User: A phenylalanine sits on a helix of this RloB-like protein from Bacillota, near a loop with two consecutive tyrosines. What would suit that surface in a nanobody?

Target: MQFIKIKKGQIWCVYDKDSFPPEHFNGVEQRADNLNKENPELQYHTAWSNECIEFWFLLHFAYYTSNNHRTEYISFLNDKFSKLGIGKYQKNMKDIFKILMNNGNPKLAIRYAKRIIKNGQGKTPAEIAPGTKVYELVEELAKYLPEEIQNQFLEK

Starting nanobody: QVQLVESGGALVQPGGSLRLSCAASGFNGRIRFERWYRQAPGKEREWVAGISVLSSYISYEDSVKGRFTISRDDARNTVYLQMNSLKPEDTAVYYCAATMQGVGDPGIIKDYWGQGTQVTVSS

A model of the two together, with the target as the first chain:
């Protein structure tokens, strides 16, 4: 789990489901909601990915709705990287953001992730498989970019 | 309309062999991954074996490794599960599943499931 502070009182929890029990995975969002109720000056946000962050990455290349193992998502990314002349995907790859912006479609990735979350309305995070809320963090960060770059991410 | 049709399920004696087939039809696009699952009465569905069509990477659940073989006939869009040295604990409904990418831009990637075929291993 990683924490990102964007401004005073705004904290983003970034994490994957991986092998965590459903209760533990779901519990992070419940804790954030409780903290926000108890402390109205704070804004805790959750940016989870089920099963993993690689699902968020592959949405930049396709509308992907299959619940696959991490190795299958990585296989899909490697197929795309090979066709683009990029090396293989590696965990914690420093230039993943540049690769996705230059070779994928961030605006479509956000649209696809939103559609998947909407289709899972009423389900717990563990039940939305696959799914990701990383698009919410990306939308927030995009507001701090120059306006001409924001159009690569935001529909408006 | 996409269909996955399993066949080959039967009643066999312990130590026997059986070959399951799963034929895919009605899909305009490409198959990326194919898998076999099984579900015994009162138990959760469990993954058994998988094949990546593009890379031909194959993997098995530990309890079937060495006894089961997954293979594919690309010309017929058919995946097979050869089951040897069958045990009573292999008794289950066996399902095939495919991750397919449709034509278009972008083509939607989603899972499709077969109806299942019953395998019973009993004296």

Model: That is target F76, and the loop includes A62 through H69. Numbering is sequential along each chain, with no antibody scheme. All structures and binding effects here come from computer models, not measurements.

User: What does R32Q do in the binder's CDR1?

Model: The starting design has no reliable pose, so R32 has no assignable partners. Predicted binding is weaker with glutamine. The variant's placement is also uncertain, leaving no contacts to explain the loss.

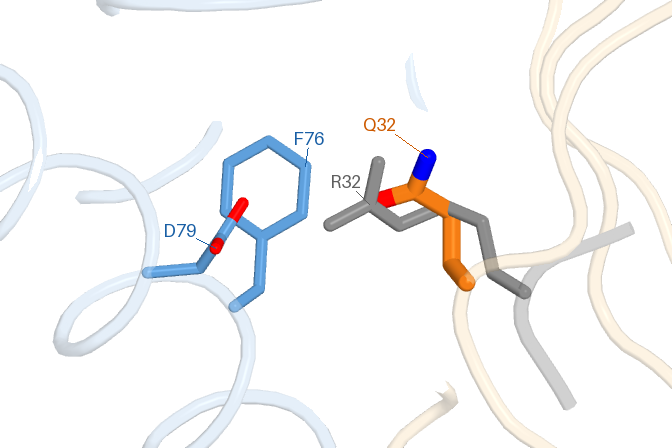
R32Q near target F76 and D79, with the old side chain gray, the new one orange and target residues blue. Here and below, any dashes link polar atoms that lie close in one sampled model; the text goes by what most predictions agree on, which may be fewer bonds.

User: And T99V, in CDR3 of the starting design?

Model: What T99 touches is likewise unknown at this stage. The variant comes out behind in the prediction. Valine puts a methyl where the hydroxyl was, but without a settled pose the cost cannot be traced.

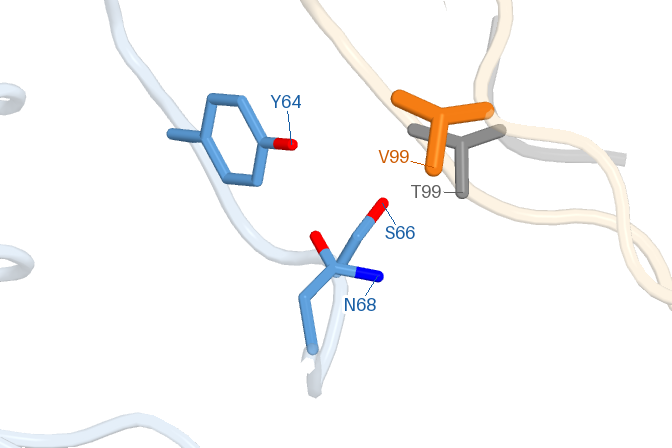
T99V with target Y64, S66 and N68.

User: What about D111M, also in CDR3?

Model: This trades an aspartate with undefined contacts for a longer, nonpolar side chain. Predicted binding is reduced. No dependable interface emerges to show why, and the starting design stays.

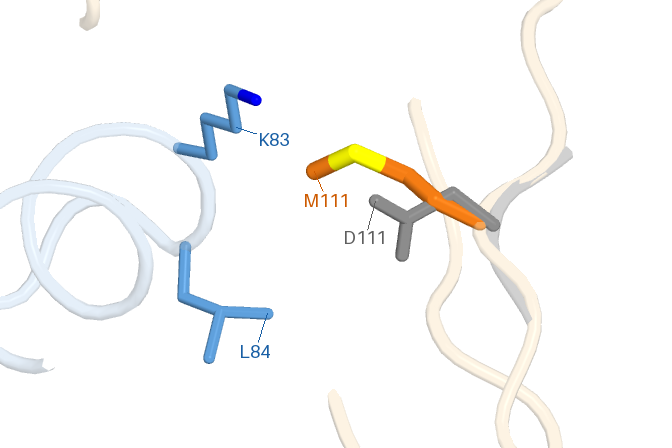
D111M near target K83 and L84, with the old binder laid onto the new pose.

User: How does L54S fare in CDR2?

Model: L54 has no established partner either. With serine, predicted binding is much stronger, and this becomes the best design so far. The binder now has a defined pose, although S54 makes no consistent contact with the target. The benefit may be indirect, perhaps because a small polar residue lets CDR2 sit more comfortably than a bulky hydrophobic one.

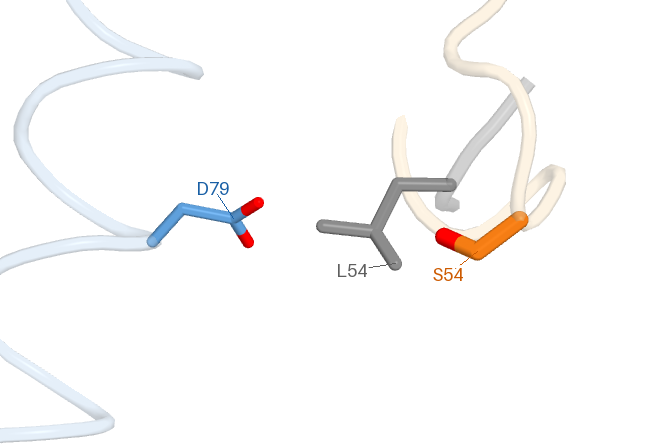
L54S with target D79.

User: With L54S carried forward, what does T99V do?

Model: Here binder T99 rests against target S66 and hydrogen bonds to N68. The variant is predicted to bind far more weakly, and its pose becomes uncertain. Valine is about the same size but cannot make that bond, suggesting that this polar stretch of the target loop needs the hydroxyl.

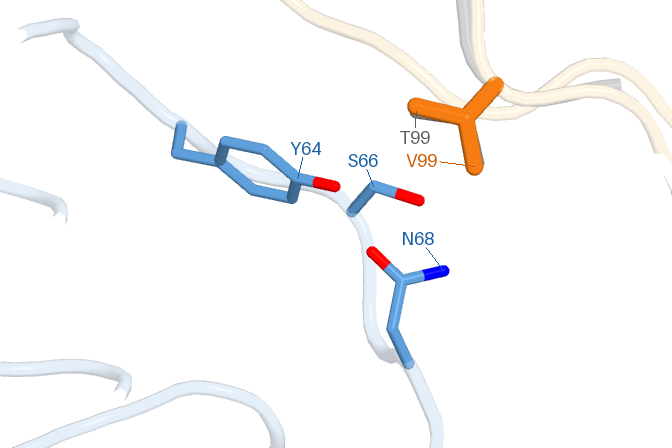
T99V in the L54S design, with target Y64, S66 and N68.

User: What happens with I109L in CDR3?

Model: Binder I109 pairs its backbone with those of target Y63, T65 and S66, while its side chain lies against Y64 and F76. Leucine comes out far behind in the prediction, with no reliable placement. Isoleucine branches next to the backbone and favors an extended chain, so moving the branch may disturb both pairing and packing.

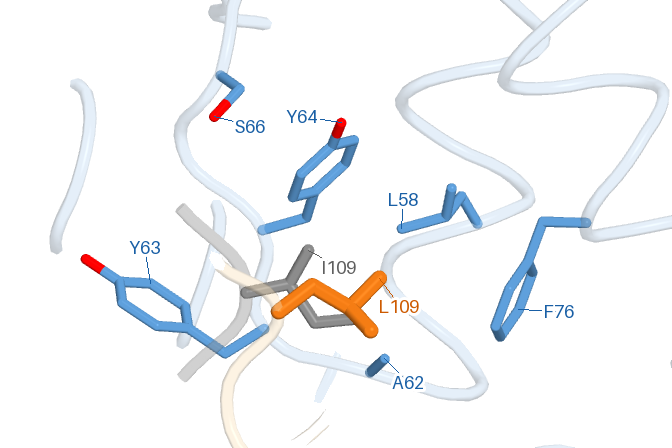
I109L among target L58, A62, Y63, Y64, S66 and F76.

User: And P106M, in the same loop?

Model: Binder P106 only grazes target Y63 and Y112. Predicted binding is sharply reduced, and the pose is no longer defined. Such light contact hardly explains the loss; proline's ring may instead hold CDR3 in a useful shape.

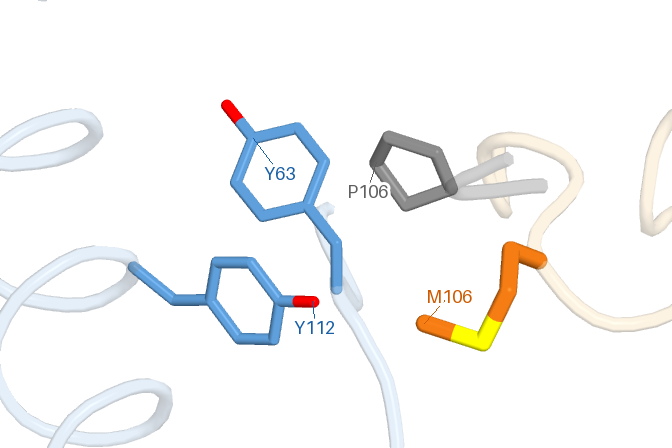
P106M with target Y63 and Y112.

User: What does D111H do?

Model: Binder D111 sits against target S66, hydrogen bonds to it through both side chain and backbone, and also bonds to the backbone of N67. Predicted binding is far weaker with histidine. The variant cannot be placed confidently, but a bulky ring probably fits poorly where a compact carboxylate accepted hydrogen bonds.

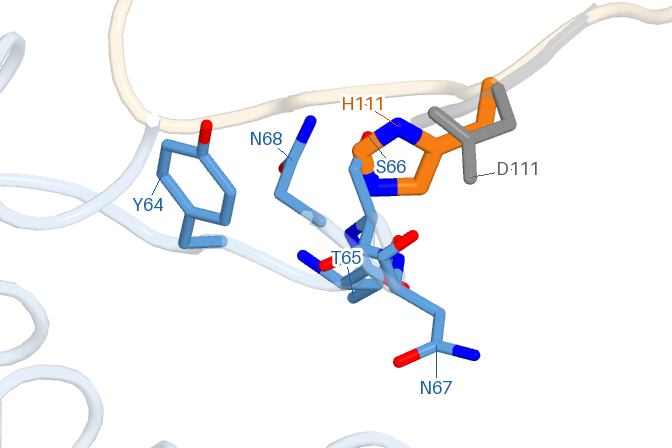
D111H laid onto the earlier design's pose, beside target Y64 through N68.

User: How about S59G in CDR2?

Model: Binder S59 just brushes target T71. The variant is predicted to bind much more tightly, making L54S/S59G the best design so far. G59 has no persistent target contact, so direct interaction does not explain the gain. Glycine may free the backbone or leave its neighbors room to settle against the helix.

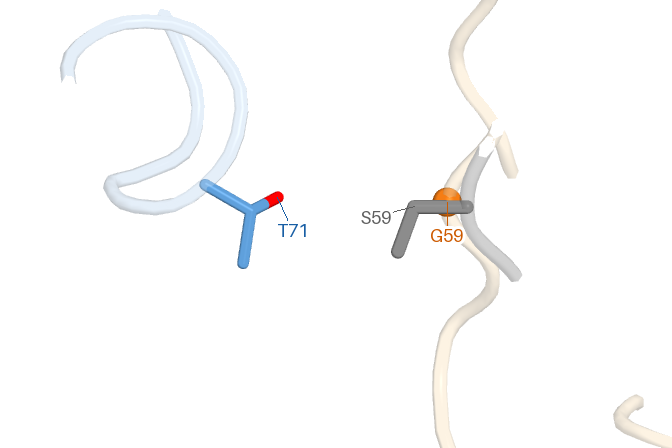
S59G with target T71.

User: Building on L54S/S59G, what does G50N do?

Model: G50, in binder CDR2, has only marginal contact with target E72. Asparagine falls far behind in the prediction and leaves the pose unresolved. A plausible reason is that there is little room for an added side chain so close to the helix.

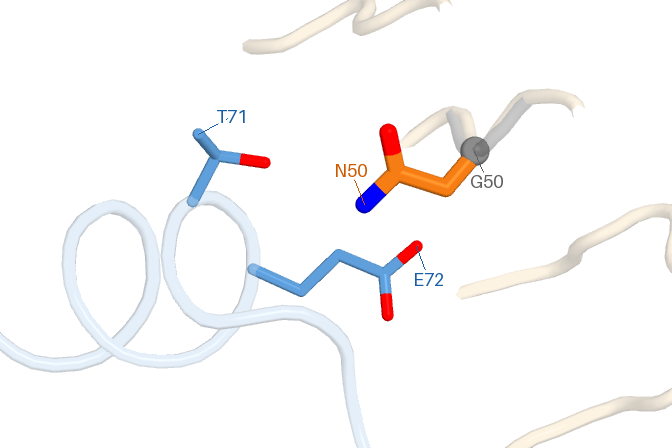
G50N laid onto the earlier design's pose, near target T71 and E72.

User: And D111S?

Model: In this design, binder D111 lies against target S66 and hydrogen bonds to it and to the N67 backbone. Predicted binding is greatly reduced. Serine still touches S66 but makes neither bond, and binder P106 loses its packing on target Y63.

New contacts fail to compensate: binder R32 forms a salt bridge with target D79, binder R35 bonds to target S66, and binder I109 meets target A62. Since methionine and histidine also fare worse, aspartate's particular reach and hydrogen bonding probably matter.

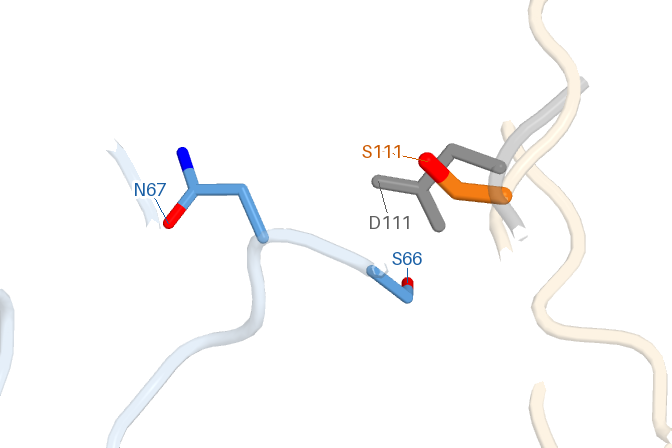
D111S with target S66 and N67.

User: What about F33L in CDR1?

Model: Binder F33 lies across E72, S75 and F76 on the target helix. The variant is predicted to bind much more weakly and has no trustworthy pose. Leucine remains hydrophobic, but it likely cannot cover that surface as a broad, flat ring does.

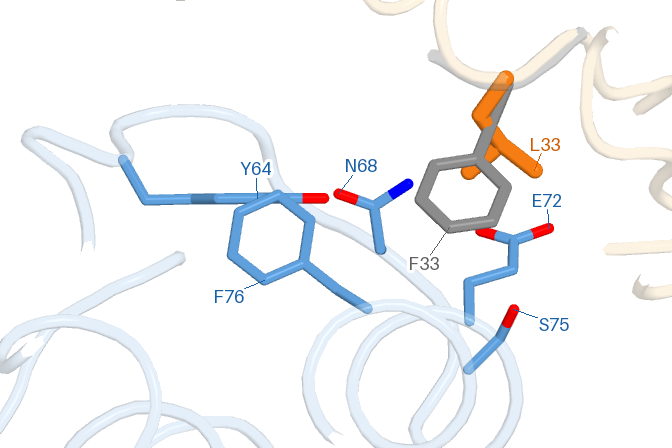
F33L laid onto the earlier design's pose, with target Y64, N68, E72, S75 and F76.

User: How does Y57S fare in CDR2?

Model: Binder Y57 hydrogen bonds to target T71 and leans on T71, E72 and S75. Predicted binding is far weaker. S57 makes no lasting target contact, and binder P106 no longer rests on target Y63. Serine keeps a hydroxyl but apparently lacks the reach and surface that the ring supplies.

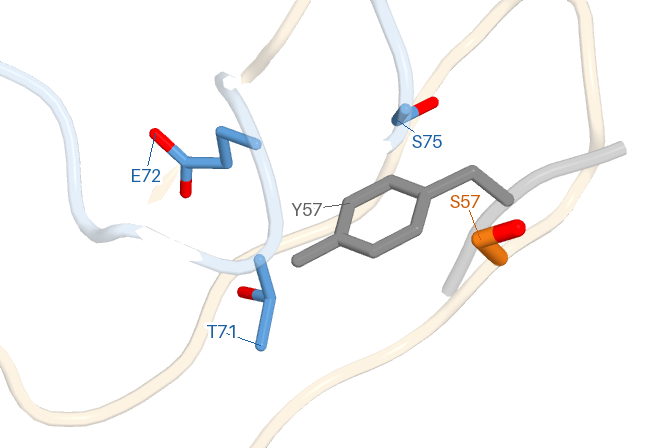
Y57S with target T71, E72 and S75.

User: What does R32L do?

Model: Binder R32 sits near target K80, placing two positive charges together. Predicted binding is essentially unchanged, so arginine stays. Leucine removes that repulsion and contacts target F76, while binder R35 loses its bond to the target N67 backbone. These effects may roughly cancel.

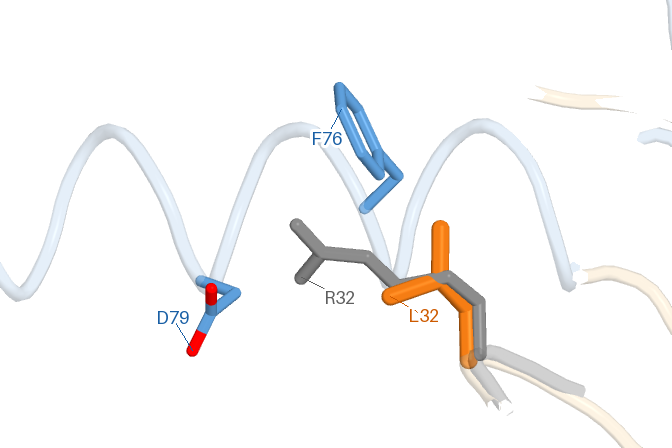
R32L with target F76 and D79.

User: And G107P in CDR3?

Model: Binder G107 makes only glancing contact with target Y63. The variant comes out behind in the prediction. Proline meets target A62 and gains a backbone hydrogen bond with Y63, but the pose shifts. Binder R30 and R32 form salt bridges with target D79, while binder F33 leaves target S75 and F76, and binder R35 loses its bond to target N67. The new contacts seem not to repay the lost helix packing.

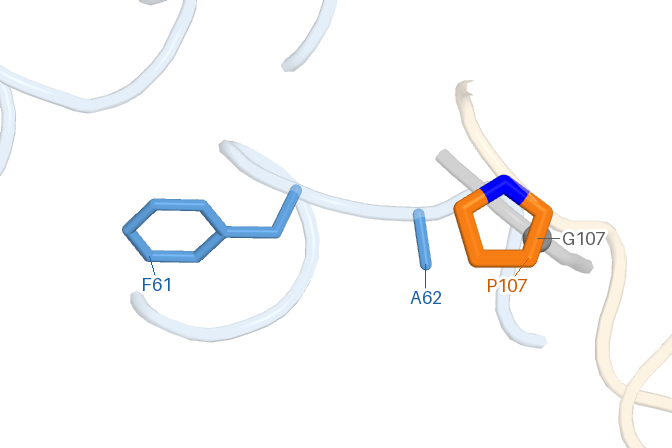
G107P near target F61 and A62, with the old binder laid onto the new pose.

User: What happens with K110S?

Model: K110, in binder CDR3, skims target T65 and S66. Predicted binding stays about the same, and the change is not kept. Serine touches both just as lightly, suggesting that this side chain contributes little. Elsewhere, binder E44 gains contact with target P22, and binder D111 loses its hydrogen bond to target S66.

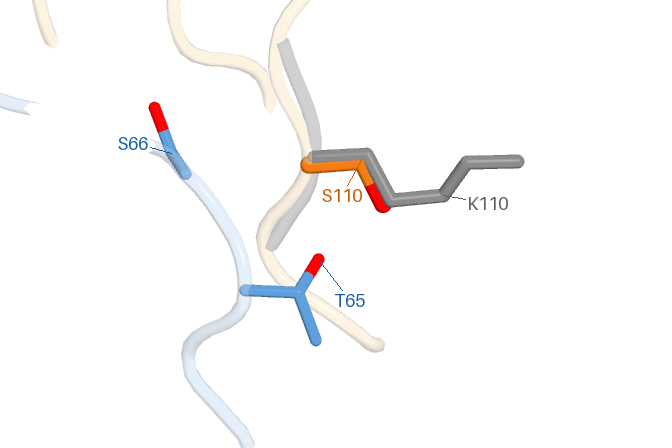
K110S with target T65 and S66.

User: What does I109L do now that S59G is present?

Model: Binder I109 still pairs with the target loop's backbone and nestles against Y64 and F76. Predicted binding is again much weaker, with no settled pose. The same result in both backgrounds suggests that side-chain shape matters here beyond hydrophobicity alone.

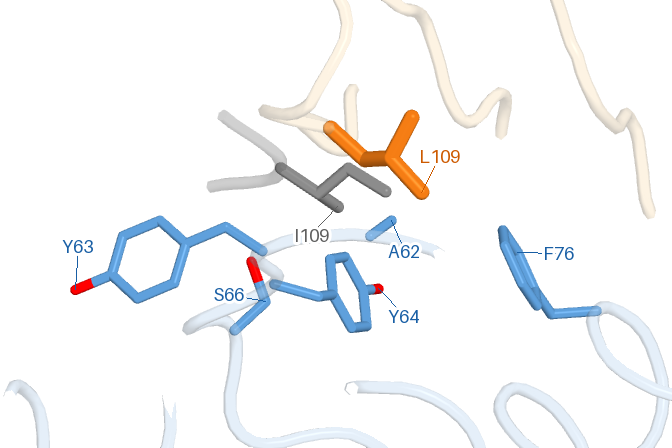
I109L in the L54S/S59G design, with target A62, Y63, Y64, S66 and F76.

User: How about R35L in CDR1?

Model: Binder R35 lies against target E72, forms a salt bridge with it, and hydrogen bonds to the N67 backbone. Leucine comes out far behind in the prediction, and its placement is uncertain. It can supply neither polar interaction. Since R32L loses the N67 bond at little net cost, the pairing with E72 may be the more important one.

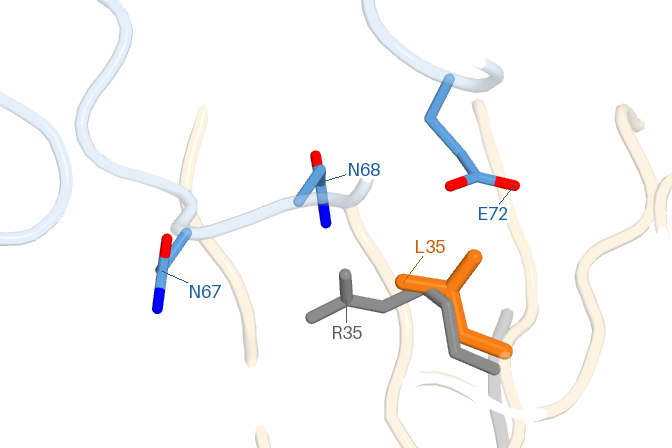
R35L with target N67, N68 and E72.

User: Which design is best overall?

Model: L54S/S59G, which has a confidently modelled interface and is predicted to bind far more tightly than the start.

Its sequence: QVQLVESGGALVQPGGSLRLSCAASGFNGRIRFERWYRQAPGKEREWVAGISVSSSYIGYEDSVKGRFTISRDDARNTVYLQMNSLKPEDTAVYYCAATMQGVGDPGIIKDYWGQGTQVTVSS

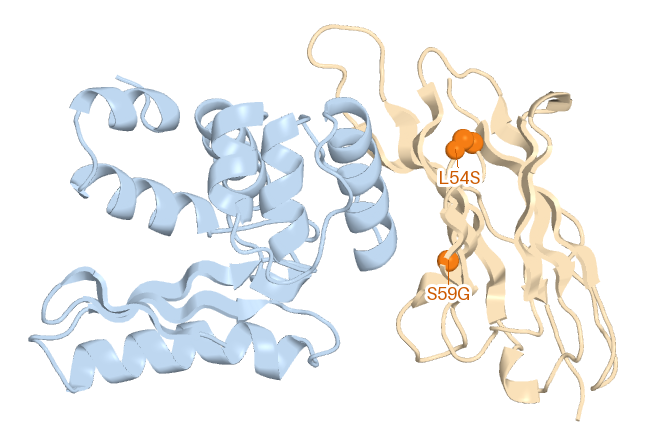
The whole final complex, with the target pale blue, the binder pale orange and the side chains that differ from the start as orange spheres.

User: What does this target want from a binder?

Model: The predictions favor gripping the target's loop and helix together. Along the loop, they favor a CDR3 that pairs backbone to backbone, with isoleucine at binder 109 against target Y64 and F76. Short hydrogen-bonding side chains, threonine at binder 99 and aspartate at 111, serve target S66 through N68, while binder P106 and I108 cover target Y63.

On the helix, they favor aromatic rings at binder 33 and 57, and arginine at 35 opposite target E72. Binder framework W47 also bonds to E72 and contacts target H69, though no variant tests it. Away from the main contacts, small residues are preferred in CDR2: serine at 54 and glycine at 50 and 59.

Binder 32 tolerates leucine and 110 tolerates serine. The predictions argue against enlarging the small CDR2 residues, shrinking the aromatics, replacing P106 or G107, or removing the polar partners of the loop and E72. Even swaps as conservative as I109L and T99V carry large predicted costs.